Q: The target is the Thoeris anti-defense 2-like domain-containing protein from Ligilactobacillus murinus.

Target sequence: MNIQQATRGASLNIQLGMRRKFWRKDKLVLKPTNTQNCTEMYREGKILSSRWNPNAEDLTANDWEVCAINAEENV

Starting minibinder: NGGEEGEELEELEELVNRVLKEVAELLRKAKREIRRDRKRAKRIAEKYEKRIERLIKKNFPGDKSEIRDIIALAGEDMLESIVEEVEEEQ

Predicted complex (target, then binder):
């Protein structure tokens, strides 16, 4: 899905986030928010940073997917 | 606010949360089955993909196609990720 669809999907539930398909191996997940943290970045369910800044490739990608922020707790 | 639109949004949010809990349970079952029978991982993933699709269609009939499509794509991607994870555990 594109970034717009993934953002909508990640916003359906507090436990959901979004990632690029090739980030699966790095266990990186984004949580888009309407707070001062903007889009938060998680690794293995732990917050790494806030205010994630996309590059142009991220904004135009079609390999976005919705996933659990903490896959081990949800699986 | 007791508006009609506000009540529909709250009902939708609660429905989405219930469906996602059921999807999570199906994903846990799929992962256990795939770990037991890695040769059939894709067949097992397809079985659970159909179960998730049925669950989604039951709970999001007709006019909620965008939410249904997004949850269906998420379920498909999560099942693919599970197969990939189990294959890499060797």
């Amino acid at each position: 899905m594109n970034i717009q669809q993934a953002t909508r999907g990640a916003s359906l539930n507090i436990q959901l986030g979004m990632r690029r398909k090739f980030w699966r191996k790095d266990k990186l997940v984004l949580k888009p928010t309407n707070t001062q943290n903007c889009t938060e970045m998680y690794r293995e369910g732990k917050i790494l940073s806030s205010r994630w800044n996309p590059n142009a490739e991220d904004l135009t990608a079609n390999d976005w997917e919705v996933c659990a922020i903490n896959a081990e707790e949800n699986v | 606010n007791g508006g009609e639109e506000g009540e529909e949004l709250e009902e939708l949010e609660e429905l989405v949360n219930r469906v996602l809990k059921e999807v999570a349970e199906l994903l846990r079952k799929a992962k256990r089955e795939i770990r037991r029978d890695r040769k059939r991982a894709k067949r097992i993933a397809e079985k659970y993909e159909k179960r998730i699709e049925r669950l989604i269609k039951k709970n999001f009939p007709g006019d909620k196609s965008e939410i249904r499509d997004i949850i269906a794509l998420a379920g498909e991607d999560m099942l693919e990720s599970i197969v990939e994870e189990v294959e890499e555990e060797q």

A: Every structure here, and every gain, loss or tie, is computed rather than measured.

Q: Should the mutant with I71V and L73V be considered a downgrade from the starting design?

A: Yes, a large predicted downgrade. In the binder's third helix, Ile71 rests against target Leu12 and Leu73 against target Met1. With valine at both, no reliable complex emerges. The shorter side chains may not reach their partners, though neither change is tested alone.

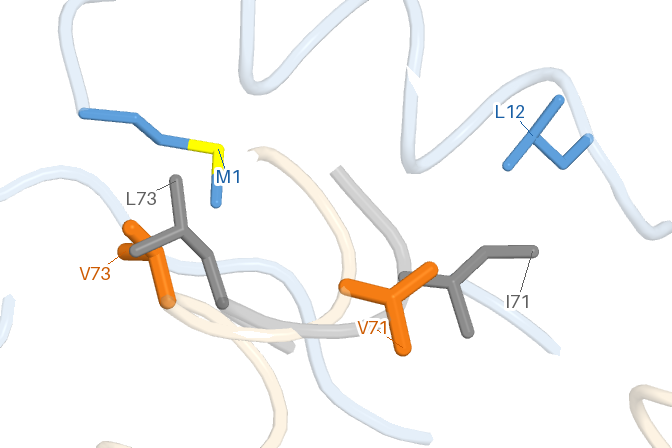
I71V and L73V overlaid on the earlier pose, with old side chains gray, new ones orange, and target Met1 and Leu12 blue. These views use one predicted model apiece and draw its polar contacts as dashes; only those that persist from model to model count as bonds in the text.

Q: Would M78E outcompete the starting design for the target?

A: No, it is predicted to lose badly. Binder Met78, in helix 3, lies against target Cys67, whereas the glutamate mutant has no dependable placement. Burying a charge at this nonpolar contact is probably costly.

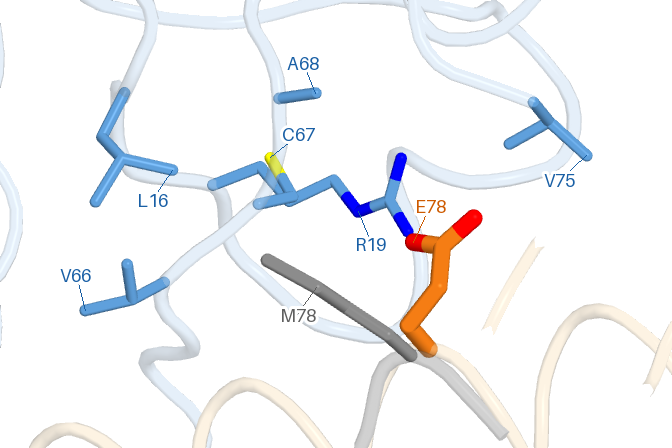
M78E overlaid on the earlier pose, near target Arg19, Cys67 and Ala68.

Q: Does A24F undermine what the starting design does well?

A: No, it builds on it, with a large predicted gain. Ala24, in binder helix 1, only grazes target Asn74, while phenylalanine reaches target Gln15, Ala68 and Val75, apparently filling vacant space. Binder Arg28, Ile67 and Ile82 also gain packing against target Asn74, Leu12 and Val75, respectively. A24F is carried forward.

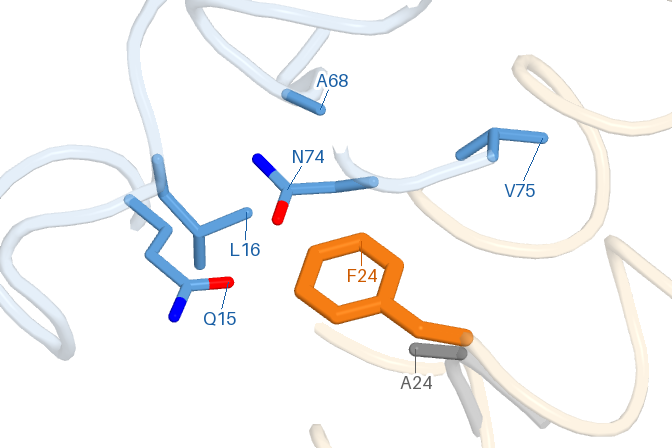
A24F with target Gln15, Ala68, Asn74 and Val75.

Q: What is the expected outcome of I70F relative to the best design so far?

A: Binding is likely much impaired. Binder Ile70, in helix 3, sits against target Gly9, and the mutant finds no convincing fit. Glycine lets a neighbor come close to the backbone, perhaps leaving too little room for a ring.

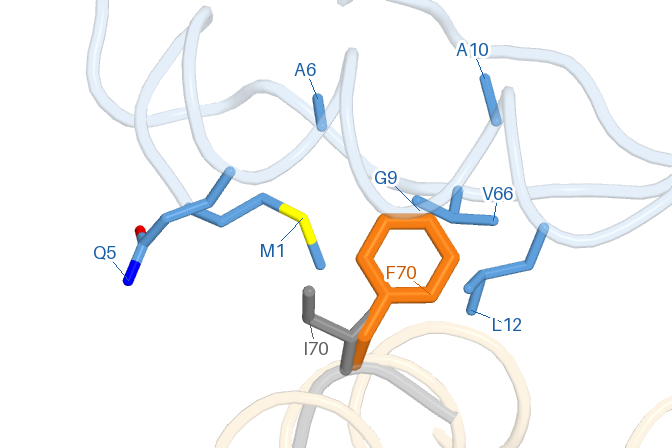
I70F overlaid on the earlier pose, near target Met1, Gly9, Leu12 and Val66.

Q: What's the verdict on I70V?

A: Neutral, with predicted binding about the same. Valine keeps the contact with target Gly9 and also meets Leu12 there, while binder Phe24 loses target Val75. A smaller branched hydrocarbon seems acceptable, but Ile70 stays.

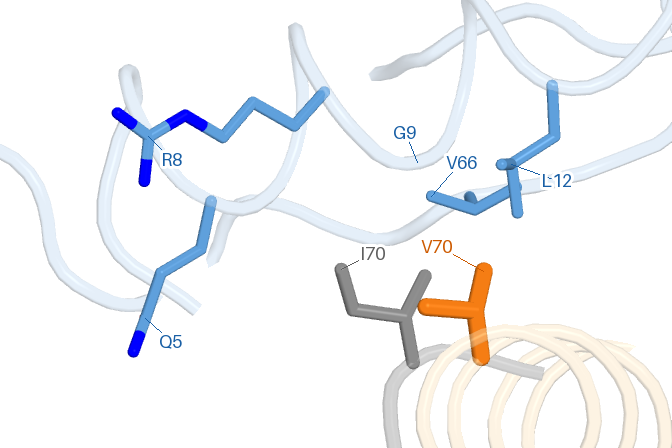
I70V with target Gly9, Leu12 and Val66.

Q: Is E66A a downgrade from the best design so far?

A: Yes, a steep one in the prediction. Binder Glu66, in helix 3, forms a salt bridge with target Arg8. Alanine has neither the charge nor the reach for that, which may explain why no clear binding arrangement remains.

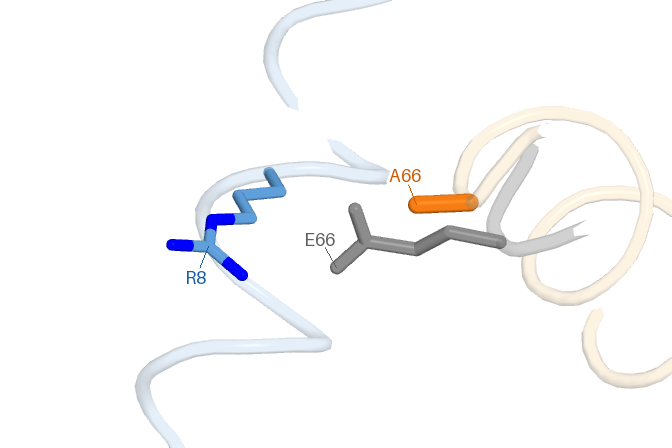
E66A overlaid on the earlier pose, beside target Arg8.

Q: Would E66Q with I67M outcompete the best design so far?

A: No, it is expected to lose heavily. Glutamine turns the salt bridge to target Arg8 into a hydrogen bond, while methionine keeps Ile67's contact with target Leu12. Binder Asn17 loses its hydrogen bond to target Asn13, and binder Phe24 trades target Gln15 and Ala68 for Asn13 and Leu16. The missing charge is a plausible cause, but I67M may contribute.

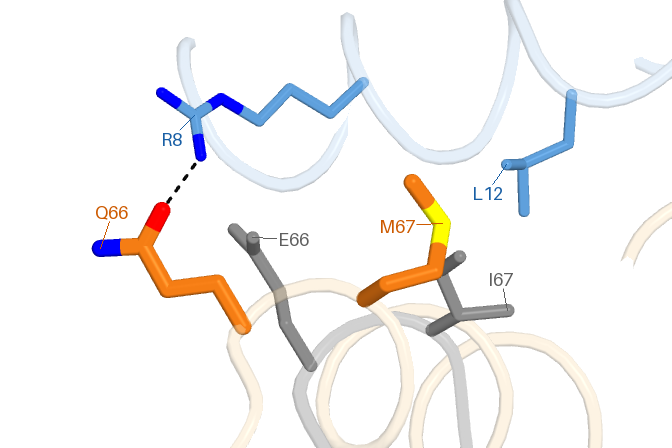
E66Q and I67M with target Arg8 and Leu12.

Q: Does I70T undermine the best design so far?

A: Yes, modelled binding suffers severely. Binder Ile70 covers target Gly9, but with threonine the binder cannot be placed reliably. Threonine is about the size of the tolerated valine, so its polar hydroxyl is the likely problem.

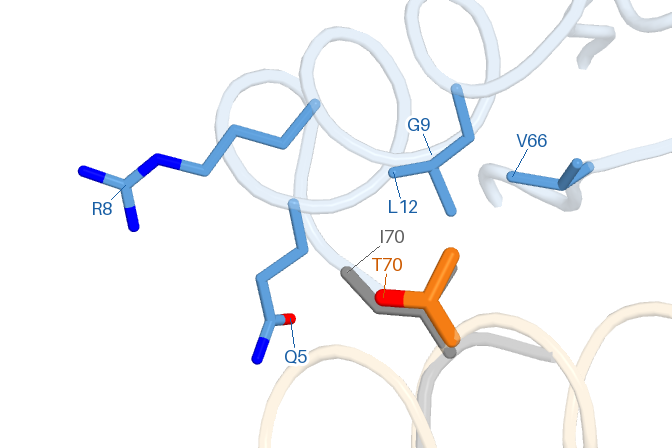
I70T overlaid on the earlier pose, near target Gly9, Leu12 and Val66.

Q: What should we expect from I71F together with E80Q?

A: Likely much weaker binding. Phenylalanine still meets target Leu12, although its binder neighbor Ile67 no longer does. Further along helix 3, Glu80 has salt bridges to target Lys21 and Arg24, whereas glutamine only brushes Arg24. A new hydrogen bond from binder Asp77 to the backbone of target Val66 apparently cannot compensate. Either change could be responsible.

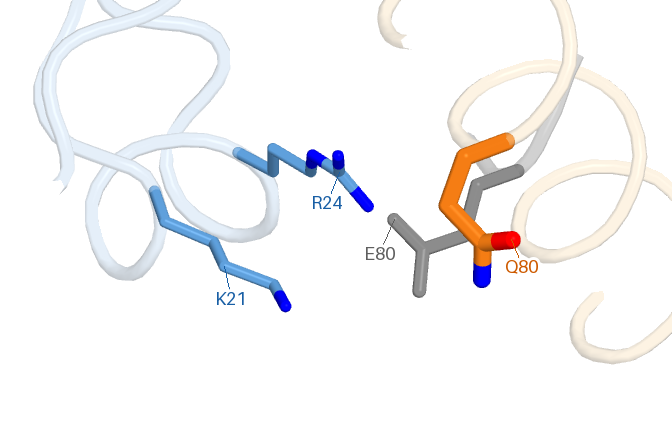
E80Q with target Lys21 and Arg24.

Q: What's the verdict on L20E with I67F?

A: Unfavorable, with far weaker predicted binding. Binder Leu20, in helix 1, nestles against target Asn13 and Leu16, and binder Ile67 against target Leu12. The mutant yields no trustworthy complex. A charge in the first patch or a bulky ring in the second could account for that.

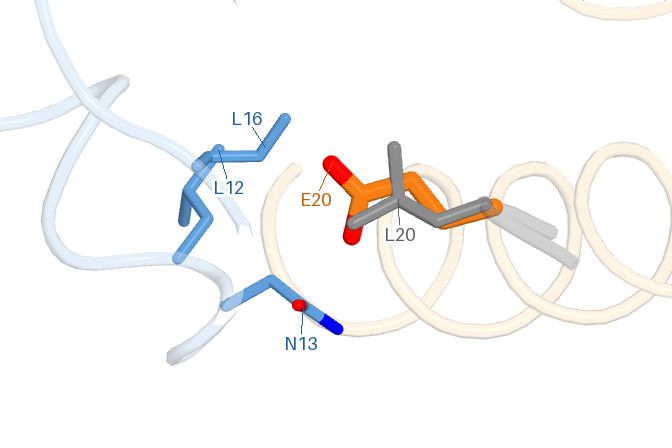
L20E with target Leu12, Asn13 and Leu16.

Q: Should I67P be considered a downgrade?

A: No, it is a predicted upgrade. Proline preserves the contact with target Leu12. Binder Met78 gains target Ala68, while binder Phe24 loses target Val75. Proline often disrupts helices, but near the start of helix 3 it may steady the backbone; the contacts alone don't explain the gain. I67P joins A24F in the best design so far.

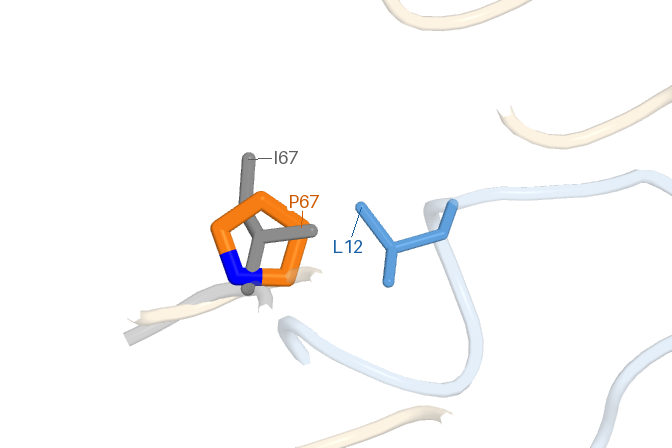
I67P beside target Leu12.

Q: Would F24W with R28M outcompete that design?

A: No, it would plausibly lose by a wide margin. Binder Phe24 fits against target Gln15, Ala68 and Asn74. One turn along helix 1, Arg28 hydrogen-bonds to the backbone of target Asn74 and leans on Asn74 and Val75. The mutant has no settled position on the target. Tryptophan may be too large, and methionine cannot donate that hydrogen bond, but their effects aren't separated.

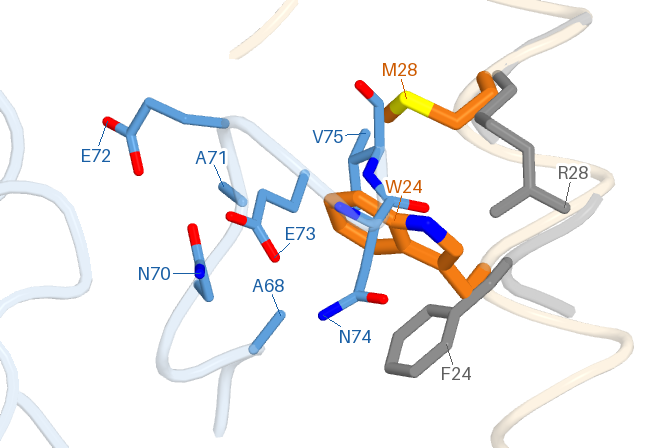
F24W and R28M overlaid on the earlier pose, near target Ala68, Asn74 and Val75.

Q: Do L12Q and A74V together undermine the best design so far?

A: Yes, computed binding falls sharply. The binder's Leu12, in helix 1, just skims the target's Leu12, and glutamine makes no lasting contact. In helix 3, valine touches target Val66 as Ala74 does. Binder Phe24 exchanges target Gln15 and Ala68 for Leu16, and binder Leu20 exchanges target Asn13 for Leu12. This rearrangement may be the cost, but it can't be assigned to one change.

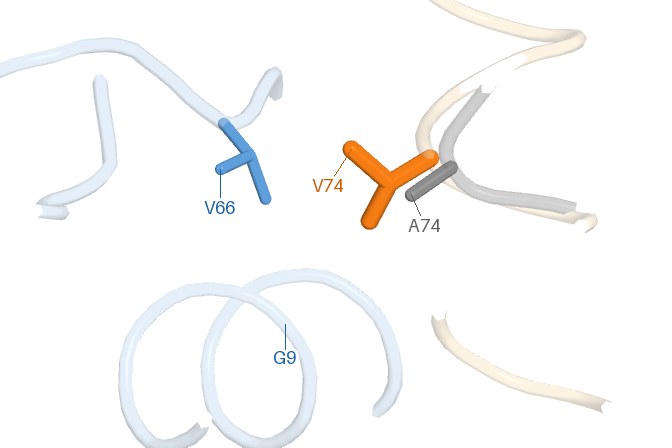
A74V near target Gly9 and Val66, with the old binder overlaid on the new pose.

Q: What is the expected outcome of M78N?

A: Binding is likely greatly impaired. Binder Met78 now touches both Cys67 and Ala68 of the target, and asparagine leaves the binding arrangement uncertain. With M78E, this suggests that the site prefers a long nonpolar side chain to a polar one, charged or not.

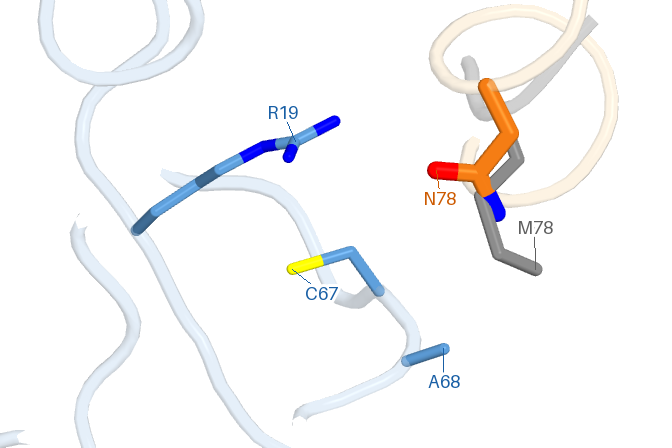
M78N overlaid on the earlier pose, near target Arg19, Cys67 and Ala68.

Q: And the verdict on E66M?

A: Unfavorable, with a large predicted loss. Methionine is long enough to replace binder Glu66 but cannot form its salt bridge with target Arg8, and no reliable complex appears. Alongside the alanine and glutamine mutants, this points to the negative charge as what matters.

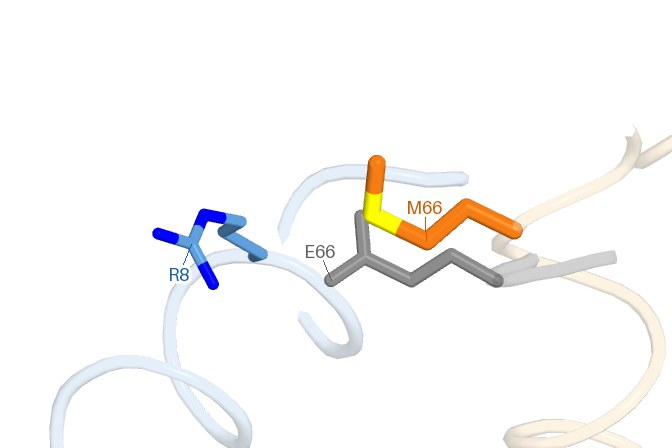
E66M overlaid on the earlier pose, beside target Arg8.

Q: Does D63S count as a downgrade?

A: Yes, it is predicted to be a major one. Binder Asp63 lies in the loop before helix 3 and has no persistent target contact, yet the serine mutant cannot be positioned with confidence. The contacts don't explain this; aspartate might help shape the loop.

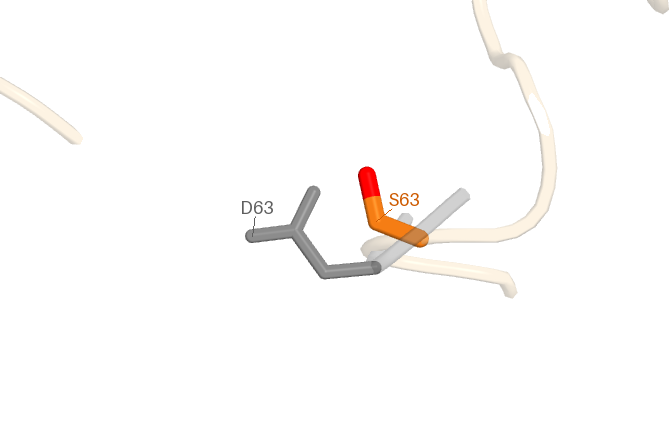
D63S overlaid on the earlier pose, with no target residue near enough to draw.

Q: Would E80K outcompete the best design so far?

A: No, it is expected to fall far behind. Binder Glu80 lies along target Arg24 and pairs with its charge, while lysine hardly touches it, presumably because the positive charges repel. Binder Asp77 also loses its backbone hydrogen bond to that arginine, and binder Pro67 parts from target Leu12.

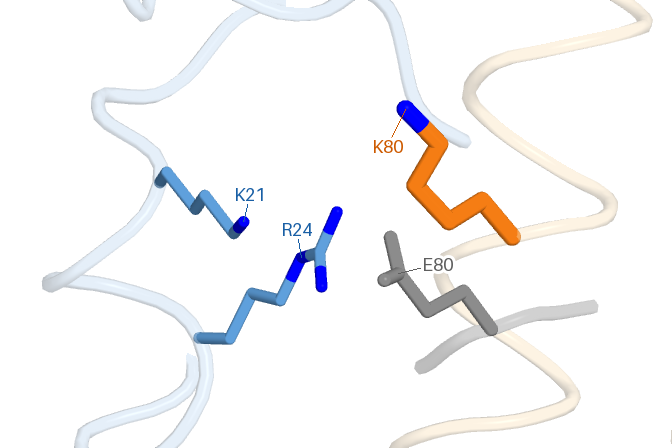
E80K with target Lys21 and Arg24.

Q: Does E80L undermine what the best design so far does well?

A: Yes, predicted binding is much worse. Leucine still rests on target Arg24 but makes no salt bridge, and the binder shifts. Despite some new packing on target Leu12 and Val66, binder Glu66 loses its salt bridge to target Arg8, and binder Phe24 loses target Ala68. Nonpolar contact seems a poor substitute for charge at position 80.

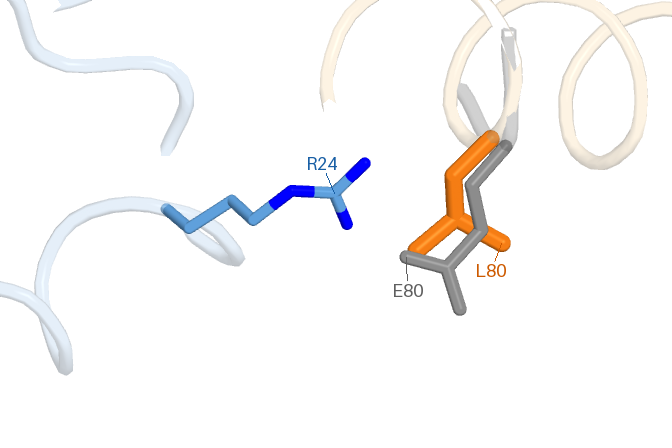
E80L beside target Arg24, with the old binder overlaid on the new pose.

Q: What should we expect from V16I with A74F?

A: Likely improved binding. In binder helix 1, isoleucine keeps Val16's contact with target Leu12. In helix 3, Ala74 touches only target Val66, whereas phenylalanine spans Leu16, Val66 and Cys67. Binder Phe24 adds target Leu16 and Val75, and binder Glu85 gains a salt bridge to target Lys27, though binder Leu27 and Ile71 lose target Val75 and Leu12, respectively. The ring may fill a hydrophobic patch that valine cannot span, but neither change is tested alone. Both are kept.

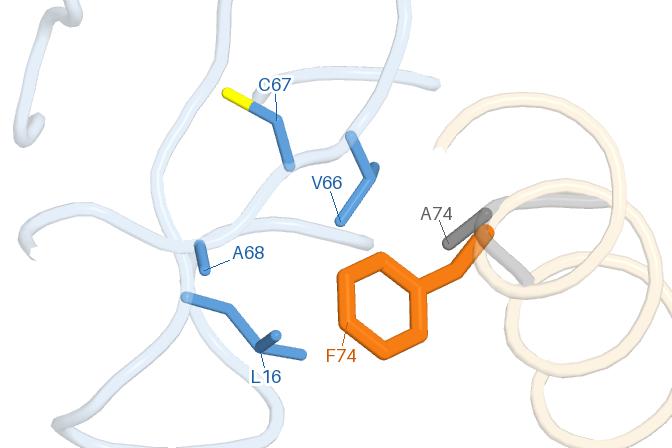
A74F with target Leu16, Val66, Cys67 and Ala68.

Q: Which design is best overall?

A: The one carrying V16I, A24F, I67P and A74F. It is predicted to bind far better than the start, and its interface is modelled with confidence.

Final sequence: NGGEEGEELEELEELINRVLKEVFELLRKAKREIRRDRKRAKRIAEKYEKRIERLIKKNFPGDKSEPRDIIALFGEDMLESIVEEVEEEQ

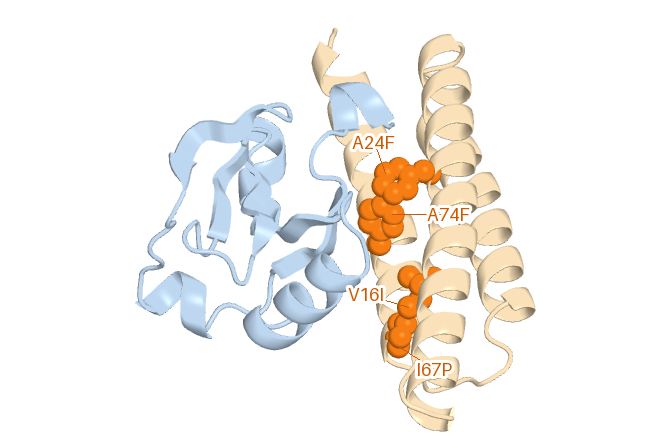
The whole final complex, with the target pale blue, the binder pale orange and side chains that differ from the start as orange spheres.

Q: What does this target want from a binder?

A: The predictions favor a closely fitted nonpolar center flanked by acidic residues. Binder Phe24 gives the clearest single gain, covering target Gln15, Leu16, Ala68, Asn74 and Val75. Position 70 suits isoleucine or valine against target Gly9, and position 78 suits methionine against target Cys67. Proline is favored at 67, and Ile16 and Phe74 are favored as a pair.

Around that center, the predictions favor binder Glu66 facing target Arg8, and binder Glu80 facing target Lys21 and Arg24. Binder Glu84, Glu85 and Glu88 add modelled salt bridges to target Arg24, Lys27 and Lys25, respectively, though their importance is untested.

The predictions argue against removing the negative charge at binder position 66 or 80, putting polar side chains at 70 or 78, placing a ring at 70, or swapping the loop's Asp63 for serine. They also lean toward keeping binder Leu12, Leu20, Arg28, Ile71 and Leu73 and avoiding tryptophan at 24, although that evidence comes only from paired changes.